# Reviewing a minibinder against a bacterial single-stranded DNA-binding protein

A phenylalanine on a target strand is the most distinctive feature of this site. It offers a broad, greasy aromatic surface, with an arginine beside it and a short helix bearing two glutamates nearby. The target is the single-stranded DNA-binding protein from the Cyanobacteriota/Melainabacteria group, a family that coats exposed single-stranded DNA. The binder is a 76-residue minibinder. All structures and outcomes here were computed, not measured, so experiments might show different binding effects.

Target sequence: MANLNKIILVGNLTADPEMRFTVDGSAVTKYRLAVQRPPKSDGGESGVDFIPIVTFGRLAEISGEYLKKGKTVLVEGRIQVRSYTTTEGQSKWATEVIANVMRMLDKKGMEETPSGSEKATEAAGAGSAVDLDSEDALYDDIPF

Starting binder sequence: DRDEEILREIRRLAEEYGMIVKKLGYDEKKGAWILEVIYSSPKMSPKLVVEANSPELMYKNFLRFVAIVERVEAAQ

This is the structural model for those sequences.
Amino acid sequence: MANLNKIILVGNLTADPEMRFTVDGSAVTKYRLAVQRPPKSDGGESGVDFIPIVTFGRLAEISGEYLKKGKTVLVEGRIQVRSYTTTEGQSKWATEVIANVMRMLDKKGMEETPSGSEKATEAAGAGSAVDLDSEDALYDDIPF
Amino acid sequence: DRDEEILREIRRLAEEYGMIVKKLGYDEKKGAWILEVIYSSPKMSPKLVVEANSPELMYKNFLRFVAIVERVEAAQ
């Protein structure tokens, strides 16, 4: 059976990112995106999803370097669900997006984008190297 | 002692760069050396957390963060 775990999100950082260096020296950057739910057809109030994002390695360093509260970003990655037990003995579940692509969308808007590149979708998890400036825009300027 | 010297150097560099140290030392509950730093400027507002098995590793990872700050603050 084939497997696929892919998520693509656009949203705004709810707070400054947290950079971490773990006991083994790995860089990790964590932040949360506010992603607006679609408006209701009757004009009713729509909700917001607050989605935890985790990045590793060079992308983590870049994310910590450039992201701050309110930035609009596109991320691509995979959903990871993990369980843990609290000190009270309860089983809990945590859902996070492990991002391997991050693109800032609200900065200048006229960043030079190489035309015709299709490299944005080949990343396969946390092992991918940094792609901040090299991930562009197969998605830009697609006619609808 | 060497641990104390490392902690003193971390505080010295944090002050030099205008960083606020929220935690620095050995955390008995985590069994690890912990450094928590807040930095804020017009160009960046990151938070740093280091968990390390030794003060030396904690210092090395703090220097990686300092290098990021230097690059951002030097850029246009």
């Amino acid at each position: 059976m084939a497997n696929l775990n892919k998520i693509i999100l656009v949203g705004n950082l709810t707070a400054d990112p947290e950079m971490r260096f773990t006991v083994d020296g790995s860089a990790v950057t964590k932040y949360r995106l506010a992603v607006q739910r679609p408006p209701k057809s009757d004009g009713g109030e729509s909700g917001v999803d607050f989605i935890p994002i985790v990045t590793f390695g060079r992308l983590a360093e870049i994310s910590g370097e450039y992201l701050k509260k309110g930035k609009t970003v596109l991320v691509e990655g995979r959903i990871q669900v993990r369980s843990y037990t609290t000190t009270e003995g309860q089983s809990k579940w945590a859902t996070e997006v492990i991002a391997n692509v991050m693109r800032m969308l609200d900065k200048k808007g006229m960043e030079e984008t190489p035309s015709g590149s299709e490299k944005a979708t080949e990343a396969a998890g946390a092992g991918s190297a940094v792609d901040l400036d090299s991930e562009d825009a197969l998605y830009d300027d697609i006619p609808f | 002692d060497r641990d104390e010297e490392i902690l003193r150097e971390i505080r010295r560099l944090a002050e030099e760069y205008g960083m606020i140290v929220k935690k620095l030392g050995y955390d008995e509950k985590k069994g690890a050396w912990i450094l928590e730093v807040i930095y804020s400027s017009p160009k960046m507002s990151p938070k740093l957390v280091v968990e390390a098995n030794s003060p030396e590793l904690m210092y090395k990872n703090f220097l990686r963060f300092v290098a990021i700050v230097e690059r951002v603050e030097a850029a246009q």

The phenylalanine is the target's F21. In the starting model, binder strand 3 (K47 to E51) paired with the target strand running through M19, F21 and V23, while binder helix 2 (N61 to V72) lay over F21, M19 and the target's acidic residues E61 and E65. Each variant below was compared with the parent sequence, meaning the best design up to that point.

## Helix 2 over M19, F21 and the acidic residues

Given I68M, the binder was expected to bind the target no differently. I68 sat in helix 2, with its side chain against the target's M19, E61 and E65. M68 kept M19 and E65 but gave up E61. Methionine is also nonpolar and of similar size, which probably explains why the replacement was tolerated. The parent sequence was unchanged.

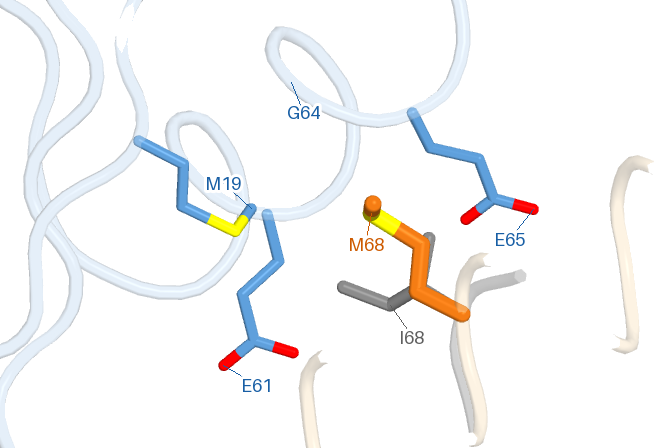
I68M in close-up, with the old side chain in gray, the new one in orange and the target's M19, E61, G64 and E65 in blue. Each close-up shows one of several predicted models, with close polar atoms joined by dashes; a bond that most other predictions lack is treated as absent in the text.

N61Y was predicted to be a large loss for binding. N61, also in helix 2, had rested against the target's F21. With tyrosine there, the model no longer placed the binder reliably, so no new contacts can be read. A likely reason is size: tyrosine is much bulkier than asparagine, and the space beside F21 may not have admitted it. The parent sequence stayed in place.

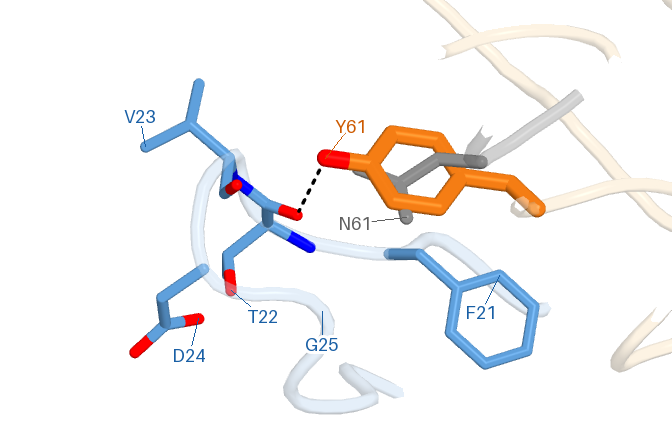
N61Y in close-up, beside the target's F21, T22, V23, D24 and G25.

## Strand 3 beside E18, R20 and F21

Modeling suggested that, upon V50I/N53D, the binder retained its affinity for the target. V50 in strand 3 had packed against the target's F21, and N53, in the loop after it, had only grazed V23. Neither new side chain held a steady contact. E51 also lost its salt bridge with the target's R20, and V49 its backbone hydrogen bond with F21. Against that, binder P46 reached M19, F65 reached F21 and R64 reached G25. These gains may have offset the losses, though the pair cannot be separated. The parent sequence carried on.

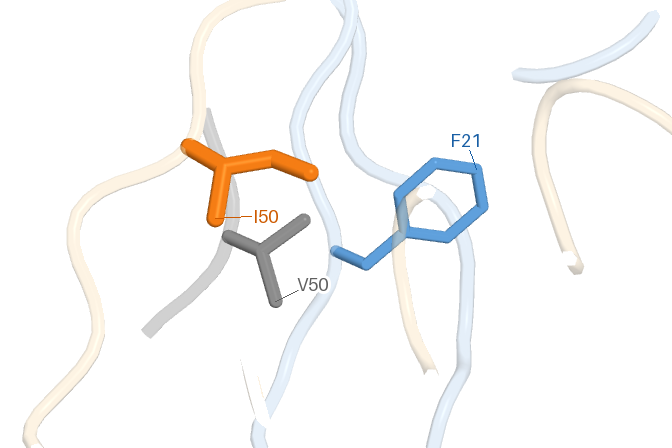
V50I in close-up, next to the target's F21.

Given V49I/I68P, the binder was expected to bind the target much worse. V49 lay in strand 3, packed on the target's E18 and R20 and hydrogen-bonded through its backbone to M19 and F21; I68 was the helix residue already described. The model gave no dependable placement for this variant. Proline commonly disrupts helices, so I68P is the likelier culprit, but this variant alone did not isolate it. The parent sequence was kept.

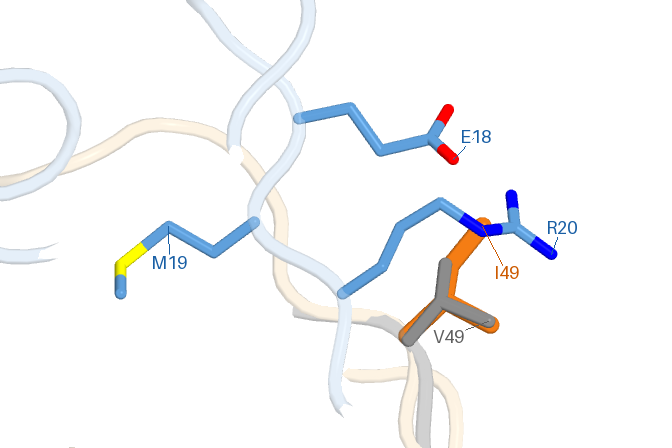
V49I, from the variant with I68P, laid onto the earlier design's pose near the target's E18, M19 and R20.

V49I/I68V was predicted to be a loss for binding. I49 reproduced every contact of V49, both the packing on the target's E18 and R20 and the backbone bonds to M19 and F21. V68, however, kept only E65, and neighboring F65 came away from M19. Valine is smaller than isoleucine, so it probably covered less of the target at position 68. The parent sequence did not change.

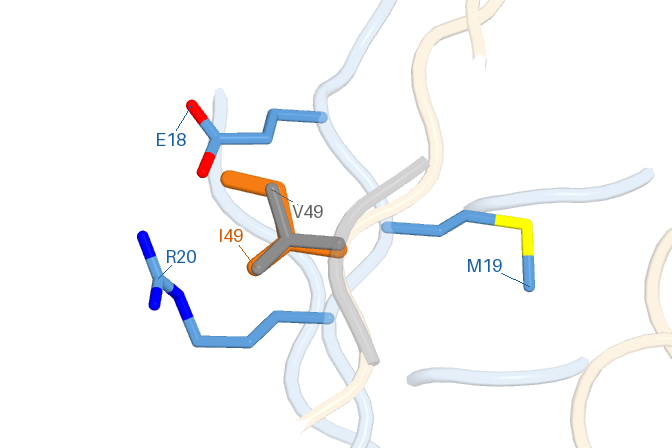
V49I, from the variant with I68V, with the old binder laid onto the new pose near the target's E18, M19 and R20.

Modeling suggested that, upon V49I/F65V, the binder retained its affinity for the target. I49 again matched V49 contact for contact. In helix 2, F65 had packed on the target's M19, whereas V65 packed on F21 instead. L48 lost its own packing on F21, while E51 gained T22. One nonpolar contact seems to have been traded for another, which would fit the unchanged result. The parent sequence remained as it was.

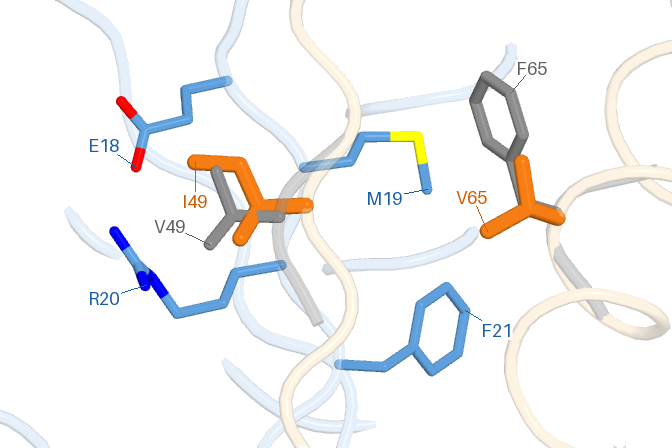
V49I/F65V in close-up, with the old binder laid onto the new pose near the target's E18, M19, R20 and F21.

## The charged partners, E51 and R64

Given E51W, the binder was expected to bind the target worse. E51, near the end of strand 3, had formed a salt bridge with the target's R20 and backbone hydrogen bonds with F21 and V23. W51 had none of these and packed on F144, the target's last residue. Tryptophan carries no charge to pair with R20, a plausible cause of the loss. Binder K30 no longer sat near R20, but removing that like-charge contact did not rescue the variant. The parent sequence held.

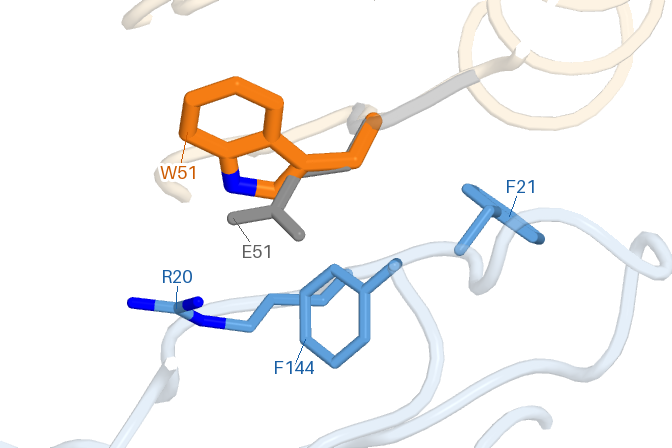
E51W in close-up, with the old binder laid onto the new pose near the target's R20, F21 and F144.

R64D was predicted to be a large loss for binding. From helix 2, R64 had done three jobs: packing on the target's F21, hydrogen-bonding to the backbone of G25 and forming a salt bridge with E61. The variant had no trustworthy pose. Aspartate puts a negative charge where the target already has one in E61, so repulsion probably replaced attraction. The parent sequence was retained.

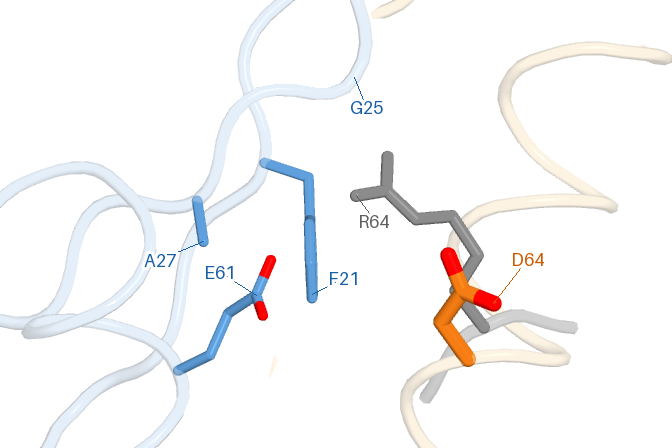
R64D in close-up, with the target's F21, G25, A27 and E61.

Modeling suggested that, upon E51V, the binder lost affinity for the target. V51 kept the backbone hydrogen bond with the target's F21 but lost the one with V23 and the salt bridge with R20. It packed on F144, and binder L57 gained V23. As with tryptophan, the missing negative charge opposite R20 is the simplest explanation. The parent sequence was still the starting design.

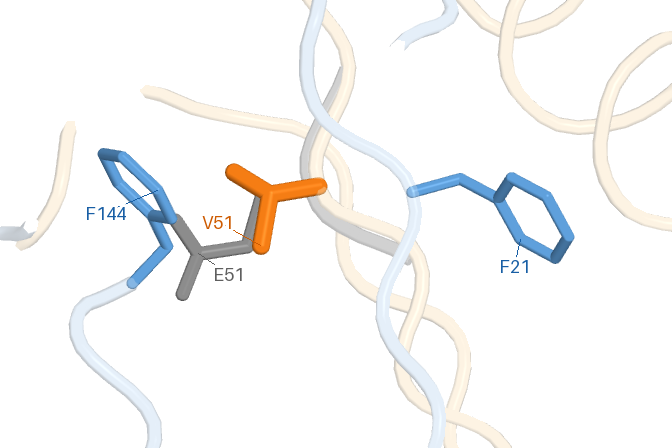
E51V in close-up, with the old binder laid onto the new pose near the target's F21 and F144.

## The start of strand 3, and strand 2

Given P46V, the binder was expected to bind the target better. P46, at the start of strand 3, had only brushed the target's P17 and G64, whereas V46 packed on both. Next to it, S45 gained a hydrogen bond to the target's D16. E51 lost its backbone bond with V23 and I68 lost M19, but the balance was still favorable. Valine generally suits a strand better than proline, which may have helped. P46V was carried forward into the parent sequence.

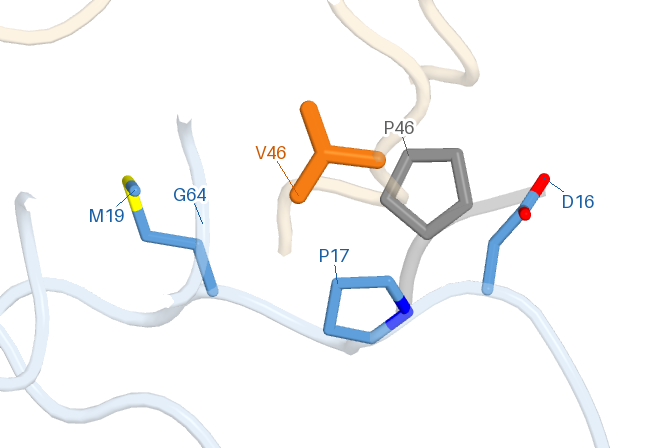
P46V in close-up, with the target's D16, P17, M19 and G64.

A32I/S40H was predicted to be a gain for binding. Both positions lie in strand 2, and neither had held a steady contact. I32 now lightly touched the target's V23, and H40 lightly touched D16. Elsewhere, V50 packed on F21, and E51 packed on R20 and T22. Histidine can carry some positive charge, which could favor a place near D16, but neither replacement was tested alone, so the gain belongs to the pair. Both joined the parent sequence.

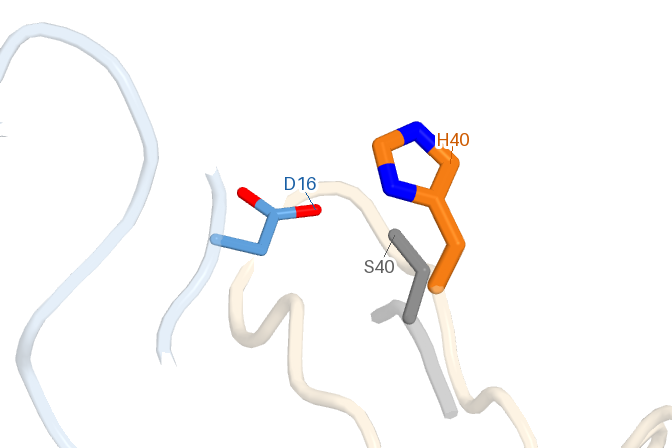
S40H in close-up, near the target's D16.

Modeling suggested that, upon V46L/F65V, the binder lost much of its affinity for the target. L46 kept G64 but exchanged the target's P17 for M19, and V65 packed on F21, where F65 had only skimmed M19 and F21. E51 lost its packing on R20, and R64 its hydrogen bond to the backbone of G25. F65V had been neutral beside V49I in an earlier parent, so the larger leucine may be to blame, though this variant does not prove it. The parent sequence was not altered.

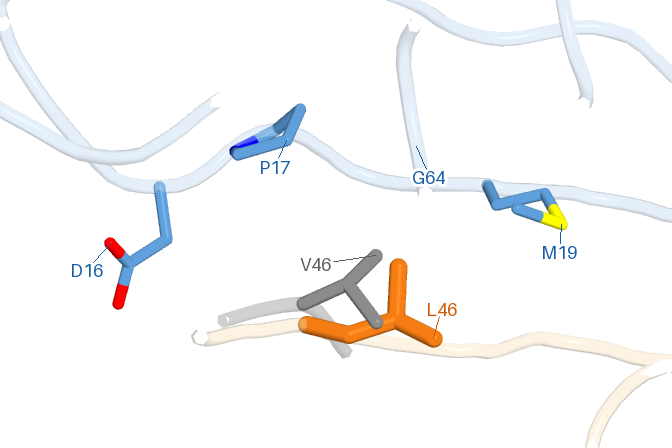
V46L in close-up, with the target's D16, P17, M19 and G64.

## Strands and helix tested together

Given V49P/R64Y, the binder was expected to bind the target much worse. V49 still supplied backbone bonds to the target's M19 and F21, and R64 still paired with E61. The modeled placement of the variant was too uncertain to interpret. Proline fits poorly into paired strands and tyrosine lacks arginine's positive charge, so either could have contributed. The parent sequence was left alone.

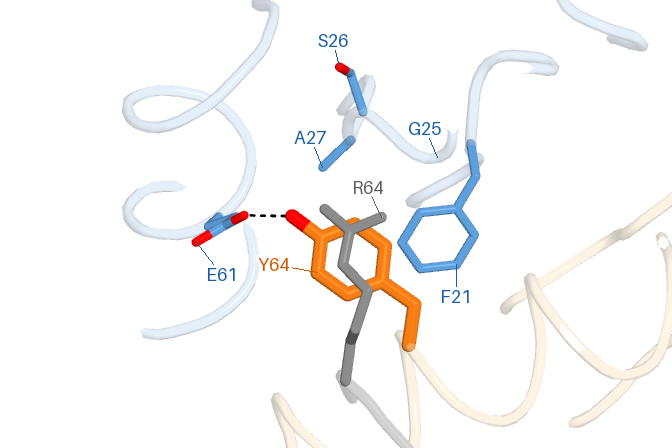
R64Y in close-up, with the target's F21, G25, S26, A27 and E61.

I32A/I34V was predicted to be a loss for binding. Both residues are in strand 2; I32 had lightly touched the target's V23, and I34 had touched nothing steadily. Neither replacement made contact. Farther off, P42 lost its backbone hydrogen bond to K68, V46 lost G64 and K47 lost E18, while R64, F65 and I68 gained packing. The contacts do not settle the cause, though less nonpolar bulk in strand 2 may have weakened the binder's own packing. The parent sequence stood.

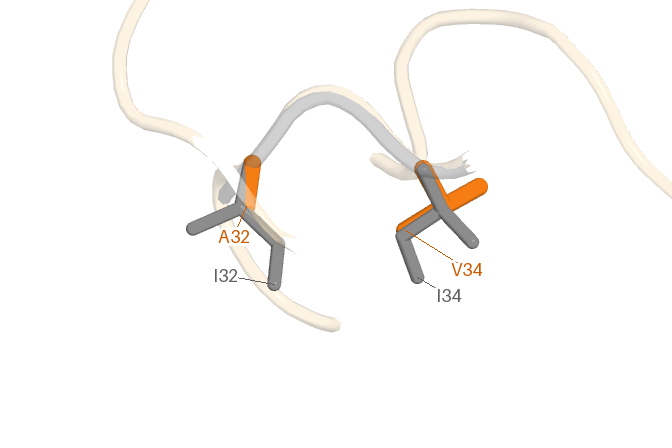
I32A/I34V in close-up, with the old binder laid onto the new pose and no target residue close enough to be drawn.

Modeling suggested that, upon M44L/R71H, the binder lost affinity for the target. In strand 3, L44 packed on the target's E65, which M44 had only grazed along with G64. In helix 2, R71 had formed a salt bridge with E65, and H71 merely touched it. Histidine is much less reliably charged than arginine, so the weakened pairing is a reasonable suspect, but the two replacements were not separated. The parent sequence persisted.

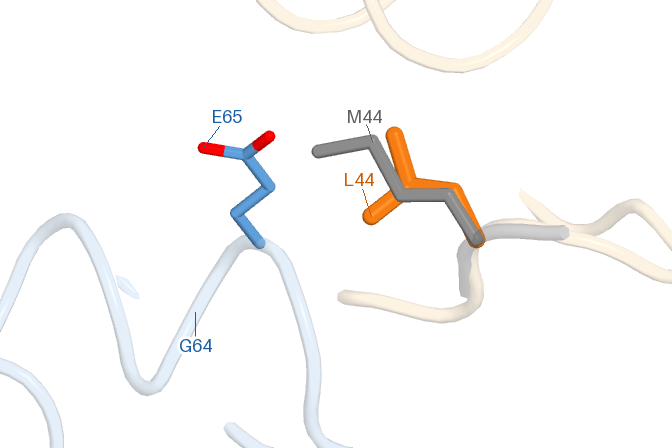
M44L in close-up, with the target's G64 and E65.

## F21 and E61 at close range

Given V50L, the binder was expected to bind the target worse. V50 had packed on the target's F21, and L50 only grazed it. V49 lost its backbone bond with F21, P42 its bond to K68 and K47 its packing on E18; M44, R64 and F65 gained contacts. Weaker contact with F21 is not a full explanation, because V50I/N53D had also lost it without a predicted penalty. The parent sequence was maintained.

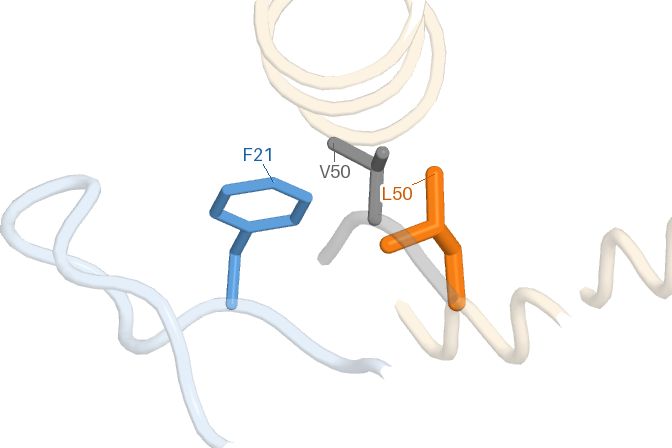
V50L in close-up, next to the target's F21.

R64H was predicted to be a loss for binding. H64 still packed on the target's F21 and hydrogen-bonded to the backbone of G25, but a hydrogen bond to E61 took the place of the salt bridge. F65 and I68 gained packing, while P42, V46 and K47 each lost a contact. Histidine's weaker positive charge probably made it a poorer partner for E61. The parent sequence was again unchanged.

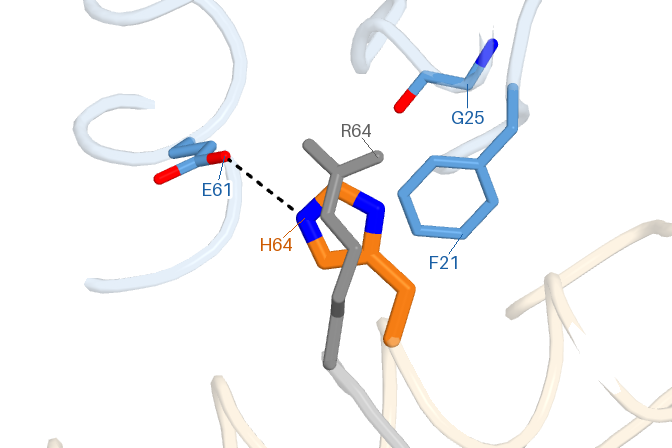
R64H in close-up, with the target's F21, G25 and E61.

## The final design

The best design was therefore the starting sequence with P46V, A32I and S40H, and it was predicted to bind far better than the start.

Final binder sequence: DRDEEILREIRRLAEEYGMIVKKLGYDEKKGIWILEVIYHSPKMSVKLVVEANSPELMYKNFLRFVAIVERVEAAQ

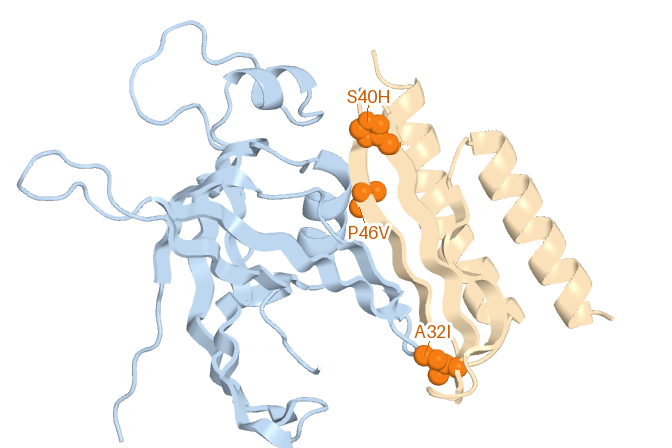
The whole final complex, with the target in pale blue, the binder in pale orange and the side chains that differ from the start as orange spheres.

## What this target wants from a binder

The predictions favor a strand paired with the target's M19, F21 and V23, and a helix over F21 and the acidic residues. In the strand, position 49 wants a branched nonpolar residue: isoleucine copied valine's contacts, while proline appeared only in a failed pair. Position 50 favors valine over leucine, and isoleucine was neutral alongside N53D. Position 46 favors valine, which improved on proline; leucine there is suspect but was tested only with F65V.

Charge matters at the edges. Position 51 favors glutamate opposite R20, since both uncharged replacements were predicted to be worse. Position 64 favors arginine, which serves F21, G25 and E61 at once; histidine fell short, and aspartate fell much further. Arginine at 71 also looks worth keeping opposite E65, though its replacement was tested only with M44L.

In the helix, position 68 favors isoleucine or methionine. Valine and proline did worse there, each beside a V49I that looked harmless in another pair. Position 61 should stay small enough to sit by F21, and tyrosine is best avoided. Strand 2 can matter with little direct contact: A32I/S40H helped as a pair, and trimming I32 and I34 together hurt.